# Side-chain swaps in a minibinder against a Nostocales DUF4325 protein

A helical phenylalanine, with a glutamate and an arginine close by, distinguished the site on this target, a DUF4325 domain-containing protein from Nostocales. A 63-residue minibinder met the site with two helices. All structures and outcomes described here were predicted by computer, not measured.

Target sequence: MNRFIFPTAQSENTVTVCITDVLGDKFCVVCEDGKRVYEHIAAVFNAGKRVRLSFKNGEDITSAFLAEAFFRLYANYPEELVDTSLSIADVNSDDAADIECIIQDVKDFLKNPQRFRDAIVAVMGEDSL

Starting binder: SLEEREAALERLRARIIERLERVTARMRANGASEADIEEERFLIMALPYVNYLLDEVRREMAQ

Here is the predicted structure of the unmutated complex.
């Protein structure tokens, strides 16, 4: 199921989470913003419902914000649950492509976290992970 | 100790953020090379992982 193309479905089993309403701001810039959005999505998932995540009126949506939110989703819920229960709405095609790239990066990371842990150690010169 | 691990992760997070800022500035100044794009993409993903580890350590410290 393509999470970006579906028209808005208004059903009792789907809750719209509007990012700017959650954050009280049109800017979605910092990692803490991503964590807050994750928490609202998670609450809906825990109630057994689906989420329509709306980017309506959002500006300056950063990769850091997106990575934080989606990392927490895929780290804490089964991949197939997130893929079938989360849809993305009110984005242009460029933003949709960016979001999908980030989601794929999250999935790739979580598939082999030791590889990426080793890469962080090598790139950053750290051995504290 | 859990306190030492938290401090080490905080220092790593700060270094990732600083390096991400440098990569972004370099890309703005000189145009985005393939190596710069790859480094930026890596750092963007490393940051939520370190944040996740910090949450884990802090949860353990609260027990």
């Amino acid at each position: 199921m393509n999470r970006f193309i579906f028209p808005t479905a208004q059903s009792e089993n789907t809750v719209t989470v509007c990012i700017t309403d959650v954050l009280g701001d049109k800017f979605c810039v910092v990692c803490e913003d991503g964590k807050r959005v994750y928490e609202h999505i998670a609450a809906v998932f825990n109630a057994g419902k689906r989420v329509r995540l709306s980017f309506k009126n959002g500006e300056d949506i950063t990769s850091a914000f997106l990575a934080e939110a989606f990392f927490r989703l895929y780290a804490n819920y089964p991949e197939e649950l997130v893929d079938t229960s989360l849809s993305i709405a009110d984005v242009n095609s460029d933003d949709a492509a960016d979001i999908e790239c980030i989601i794929q990066d999250v999935k790739d990371f979580l598939k082999n976290p030791q590889r990426f842990r080793d890469a962080i150690v090598a790139v950053m010169g750290e051995d504290s992970l | 100790s859990l306190e030492e691990r938290e401090a080490a992760l905080e220092r790593l997070r700060a270094r990732i953020i600083e390096r991400l800022e440098r990569v972004t500035a370099r890309m703005r100044a000189n145009g985005a090379s393939e190596a710069d794009i790859e480094e930026e993409r890596f750092l963007i993903m490393a940051l939520p992982y370190v944040n996740y580890l910090l949450d884990e350590v802090r949860r353990e410290m609260a027990q």

Each candidate made two swaps in the binder and was compared with its parent, the best design so far. Only swaps from a candidate that ranked better were carried forward.

## 1. Positions 19 and 43

Swapping R to M at position 19 and L to F at position 43 left the ranking about level. Methionine lost arginine's hydrogen bond to the backbone of target V123, while phenylalanine gained packing against V123 and M124. The two effects may have cancelled.

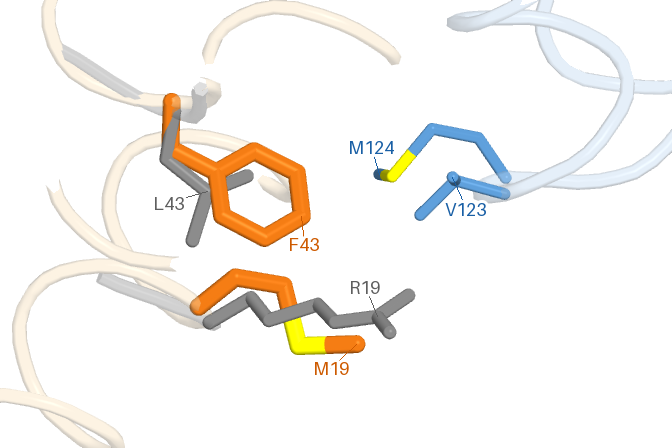
R to M at position 19 and L to F at position 43 (old side chains gray, new orange) beside target V123 and M124 (blue). Each close-up shows one of several predicted models, with close polar atoms joined by dashes; the discussion ignores those that don't recur across predictions.

## 2. Positions 19 and 49

With R to K at position 19 and Y to I at position 49, predicted affinity fell sharply. Lysine lacked the backbone bond to target V123, and isoleucine touched target F116 instead of I120 while retaining F71 and F109. Either swap could have been responsible.

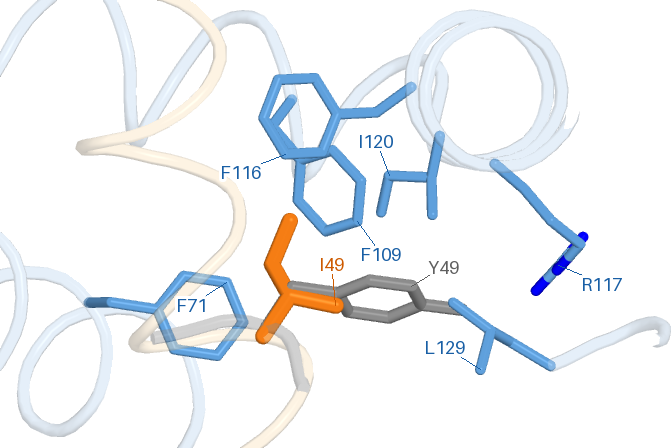
Y to I at position 49 among target F71, F109, F116 and I120.

## 3. Positions 45 and 48

The candidate carrying M to V at position 45 and P to A at position 48 ranked better and became the best design so far. Valine kept target D105 and F109 and exchanged V106 for F71. Alanine lay against target A67, E68 and F71, as proline had. Removing proline may have relieved strain in the binder's second helix, although neither swap was tested alone.

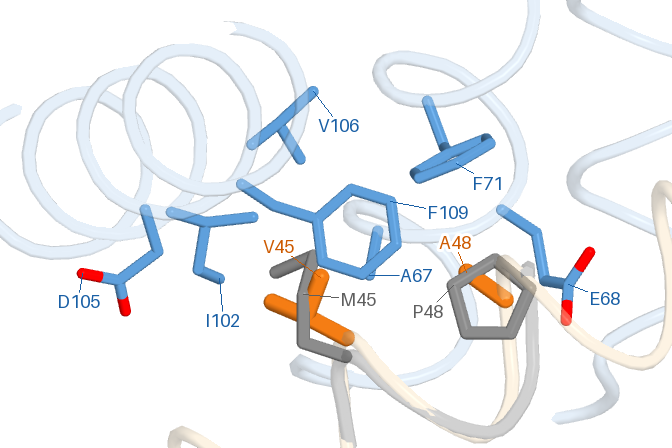
M to V at position 45 and P to A at position 48 near target A67, F71 and F109.

## 4. Positions 15 and 52

Together, R to G at position 15 and Y to R at position 52 were predicted to diminish binding greatly. Glycine gave up a salt bridge to target E126 and most contact with M124, and may have loosened the binder's first helix. The new arginine preserved tyrosine's contacts, including the hydrogen bond to target N76.

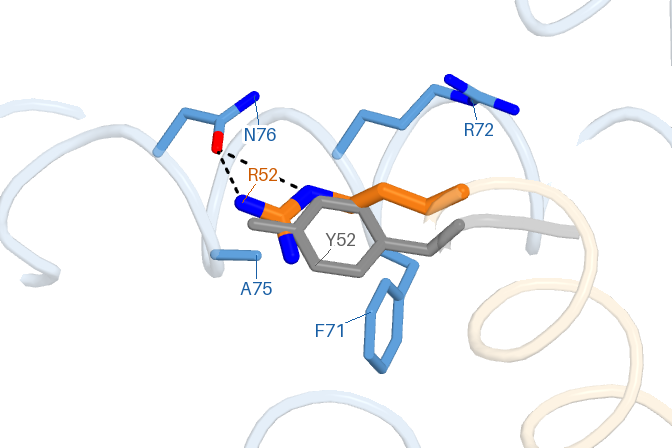
Y to R at position 52 beside target F71, R72, A75 and N76.

## 5. Positions 12 and 52

Predicted affinity fell with L to W at position 12 and Y to L at position 52. Tryptophan reached target V121 but left M124 and E126. Leucine, shorter than tyrosine and lacking its hydroxyl, kept target F71 but lost A75 and the bond to N76.

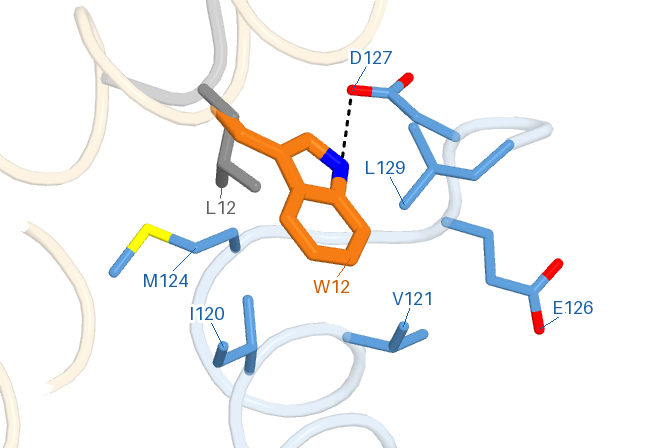
L to W at position 12 near target I120, V121, M124 and L129.

## 6. Positions 15 and 51

Swapping R to E at position 15 and N to W at position 51 gave a candidate that ranked far worse. Glutamate could not maintain the salt bridge to the similarly charged target E126. Tryptophan abandoned the hydrogen bond to target E68 for packing against F71, R72 and A75, and the binder shifted.

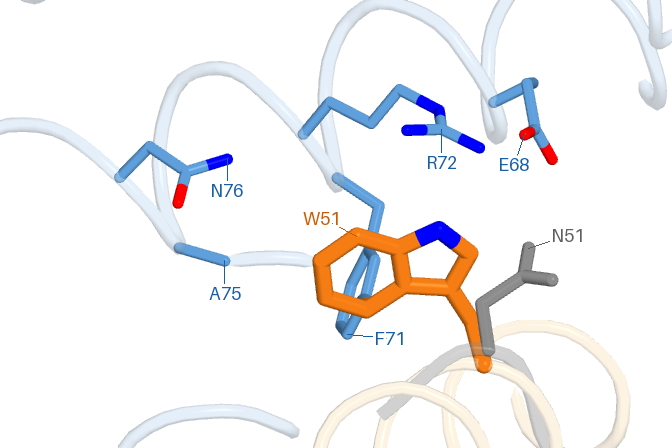
N to W at position 51 near target E68, F71 and R72, with the old binder laid onto the new pose.

## 7. Positions 11 and 49

The pairing of R to K at position 11 with Y to K at position 49 was predicted to boost binding, and both swaps were kept. Binder K11 rested against target M124. Binder K49 lay along target F71 and F116, giving up tyrosine's contacts with F109, R117 and I120. The binder shifted, bringing its L12 onto target F116 and its R15 and I16 onto target V123. Lysine's flexible hydrocarbon stem can pack against aromatic rings, which may have suited this arrangement.

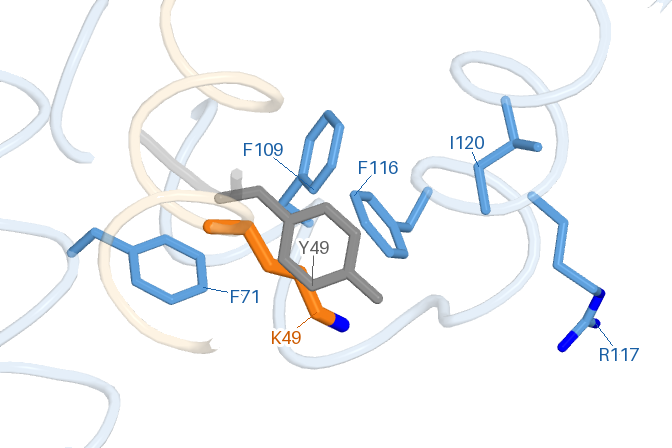
Y to K at position 49 among target F71, F109, F116 and R117.

## 8. Positions 38 and 52

Predicted affinity held steady after E to D at position 38 and Y to L at position 52. Neither acid made lasting contact with the target. Leucine again lost the bond to target N76 but touched F71 and R72, suggesting that the bond was dispensable in this design.

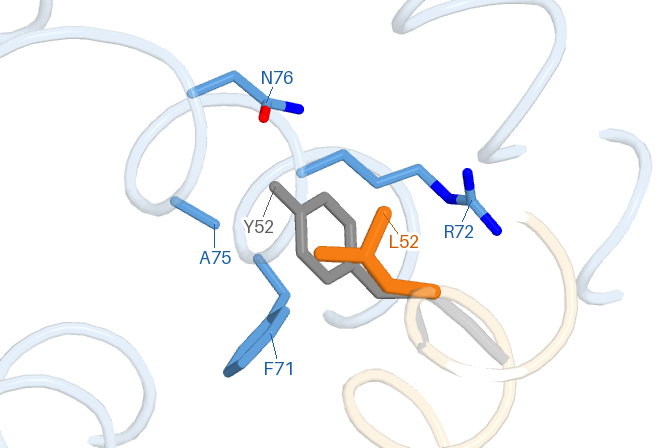
Y to L at position 52 beside target F71, R72 and N76.

## 9. Positions 19 and 48

The candidate with R to N at position 19 and A to Y at position 48 ranked far worse. Asparagine lost arginine's hold on target A122 and V123. Tyrosine extended to target V106 and F109, and the binder adopted a different pose, perhaps because the ring could not fit where alanine had.

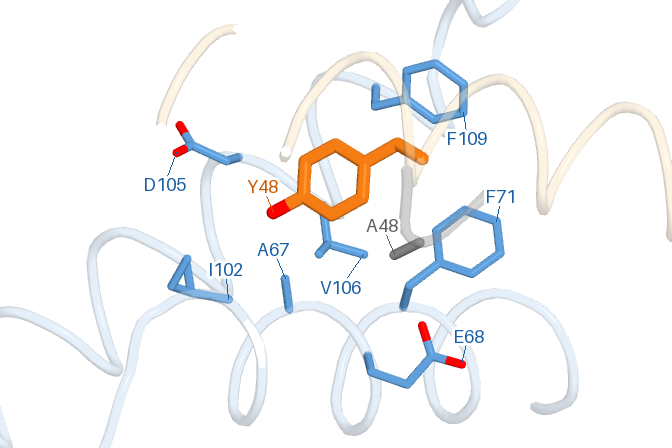
A to Y at position 48 among target A67, F71, V106 and F109.

## 10. Positions 47 and 49

Swapping L to F at position 47 and K to W at position 49 lowered predicted affinity. Phenylalanine made firmer contact with target C31, and tryptophan exchanged target F116 for F109 and I120. The binder shifted and its K11 and L12 lost contacts, which may have outweighed the added packing.

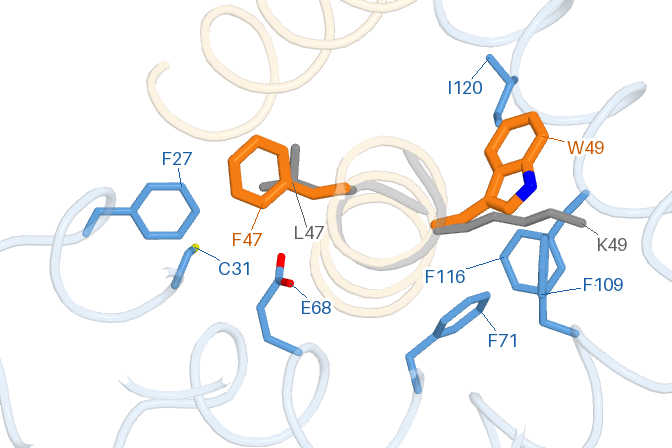
L to F at position 47 and K to W at position 49 near target C31, F71 and F109.

## 11. Positions 12 and 15

With L to F at position 12 and R to P at position 15, the design ranked worse. Phenylalanine missed target F116, while proline removed the salt bridge to target D127 and may have distorted the binder's first helix.

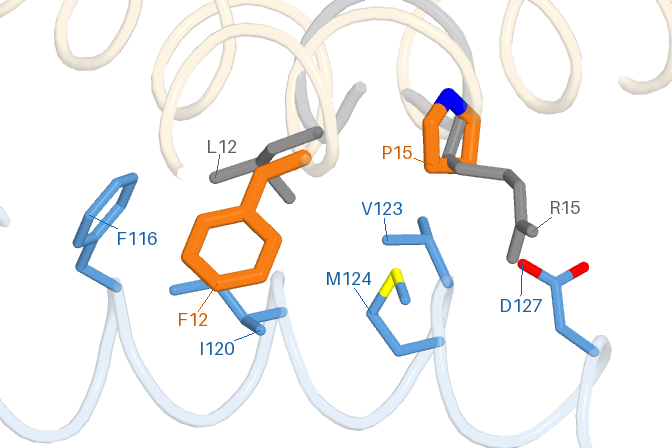
L to F at position 12 and R to P at position 15 near target F116, M124 and D127.

## 12. Positions 19 and 32

The ranking scarcely moved for R to L at position 19 and A to P at position 32. Leucine stayed against target V123 without the backbone bond to A122, so packing may have sufficed there. The proline sat in a binder loop with no lasting target contact.

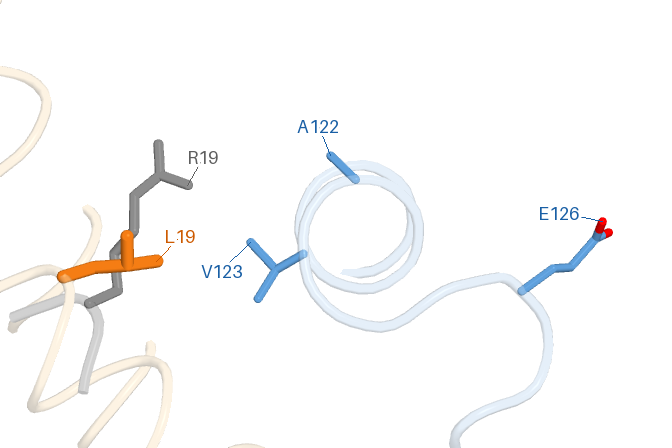
R to L at position 19 beside target A122 and V123.

## 13. Positions 49 and 60

Predicted affinity fell when K to Y at position 49 accompanied E to A at position 60. The restored tyrosine regained its hydrogen bond to target R117, but the binder shifted, separating its K11 from target M124 and its L12 from target F116. Because position 60 had no stable target contact, this was the clearest hint that lysine at position 49 mattered.

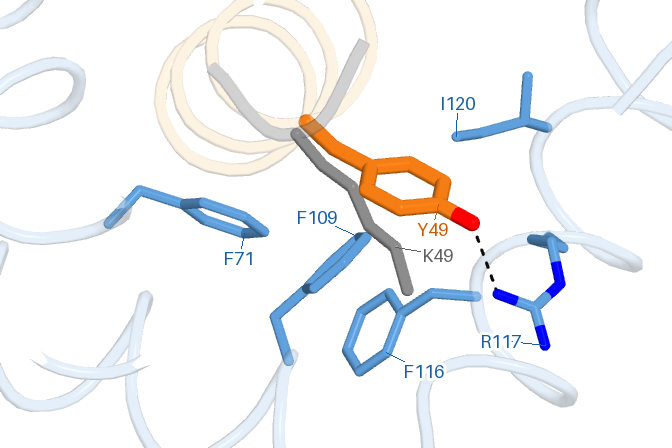
K to Y at position 49 among target F71, F109, F116 and R117.

## 14. Positions 15 and 49

Swapping R to F at position 15 and K to M at position 49 was predicted to diminish binding. Phenylalanine lost target M124 and the salt bridge to D127. Methionine kept lysine's aromatic partners and added target F109, yet the extra packing did not rescue the pair.

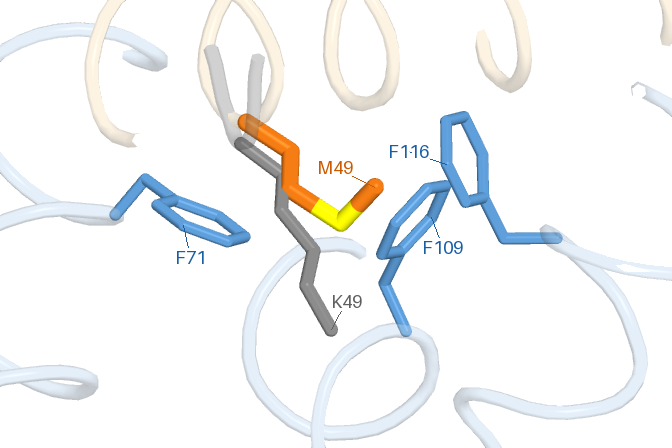
K to M at position 49 against target F71, F109 and F116.

## 15. Positions 32 and 44

A candidate combining A to P at position 32 with I to T at position 44 ranked about the same. The loop proline again stayed out of the interface. Threonine retained target S63 and added A64, suggesting that this spot tolerated a smaller, polar side chain.

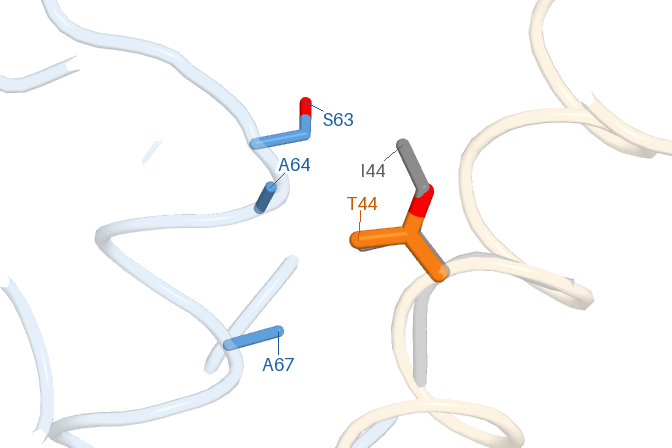
I to T at position 44 beside target S63 and A64.

## 16. Positions 42 and 51

Predicted affinity fell steeply with F to E at position 42 and N to R at position 51. Phenylalanine had rested against target F109, R115, D118 and A119, and asparagine had bonded to target E68. The new complex could not be modelled reliably, so its contacts offered no explanation, though burying a charge at position 42 could have been costly.

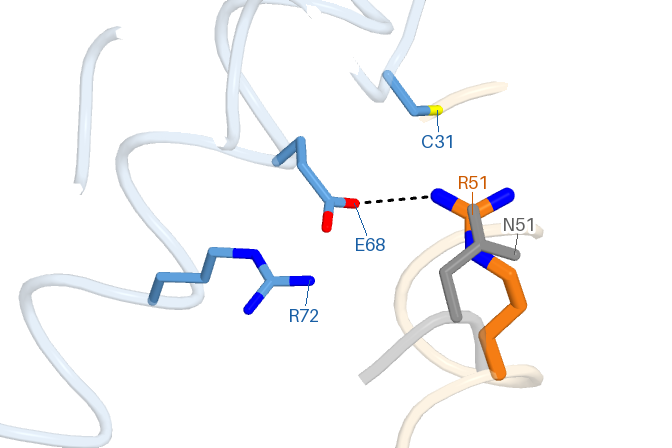
N to R at position 51 with target C31, E68 and R72.

## 17. Positions 45 and 49

The design ranked worse after V to L at position 45 and K to A at position 49. Leucine added target F71 and alanine added target F109, but binder K11, L12 and R15 lost contacts. Local gains again seemed to come at the first helix's expense.

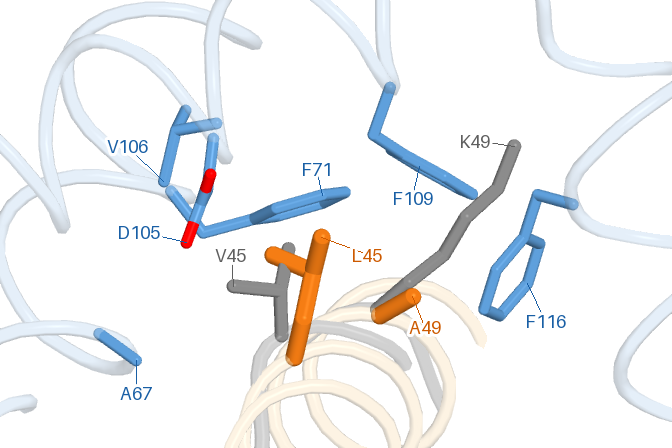
V to L at position 45 and K to A at position 49 near target F71, F109 and F116.

## The final design and what the predictions favored

Candidate 7 was the best overall and ranked far better than the start. It carried R to K at position 11, M to V at position 45, P to A at position 48 and Y to K at position 49.

Final binder: SLEEREAALEKLRARIIERLERVTARMRANGASEADIEEERFLIVALAKVNYLLDEVRREMAQ

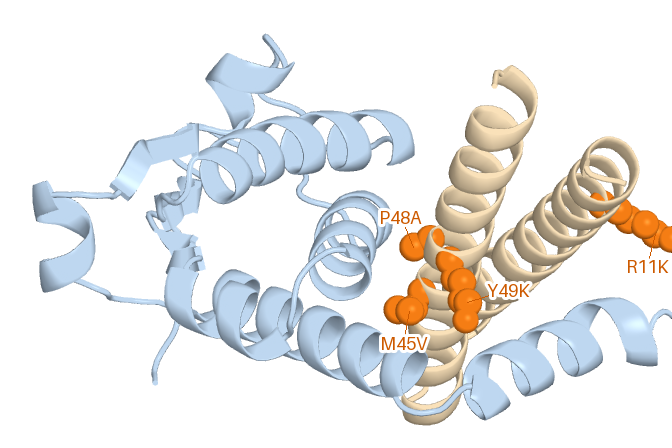
The final complex, with the target pale blue, the binder pale orange and the changed side chains as orange spheres.

On the binder's second helix, the predictions favored compact V45 and A48 against the target surface formed by A67, F71, V106 and F109, with flexible K49 along target F71 and F116. Aromatic binder F42 covered target F109 and A119. Around this core, binder R41, N51 and D55 made polar links to target D105, E68 and the K35 and R72 pair, respectively. On the first helix, the favored arrangement placed K11 and aliphatic L12 against target M124, with positively charged R15 reaching target D127. Binder positions 19, 44 and 52 tolerated some substitution.

Since swaps came in pairs, these preferences remained inferences. The predictions argued against bulk at position 48, aromatic rings at positions 12 and 49, loss of the arginine at position 15, and replacing F42 with an acid or N51 with a large residue. Extra local packing was a poor guide when it cost the first helix its contacts.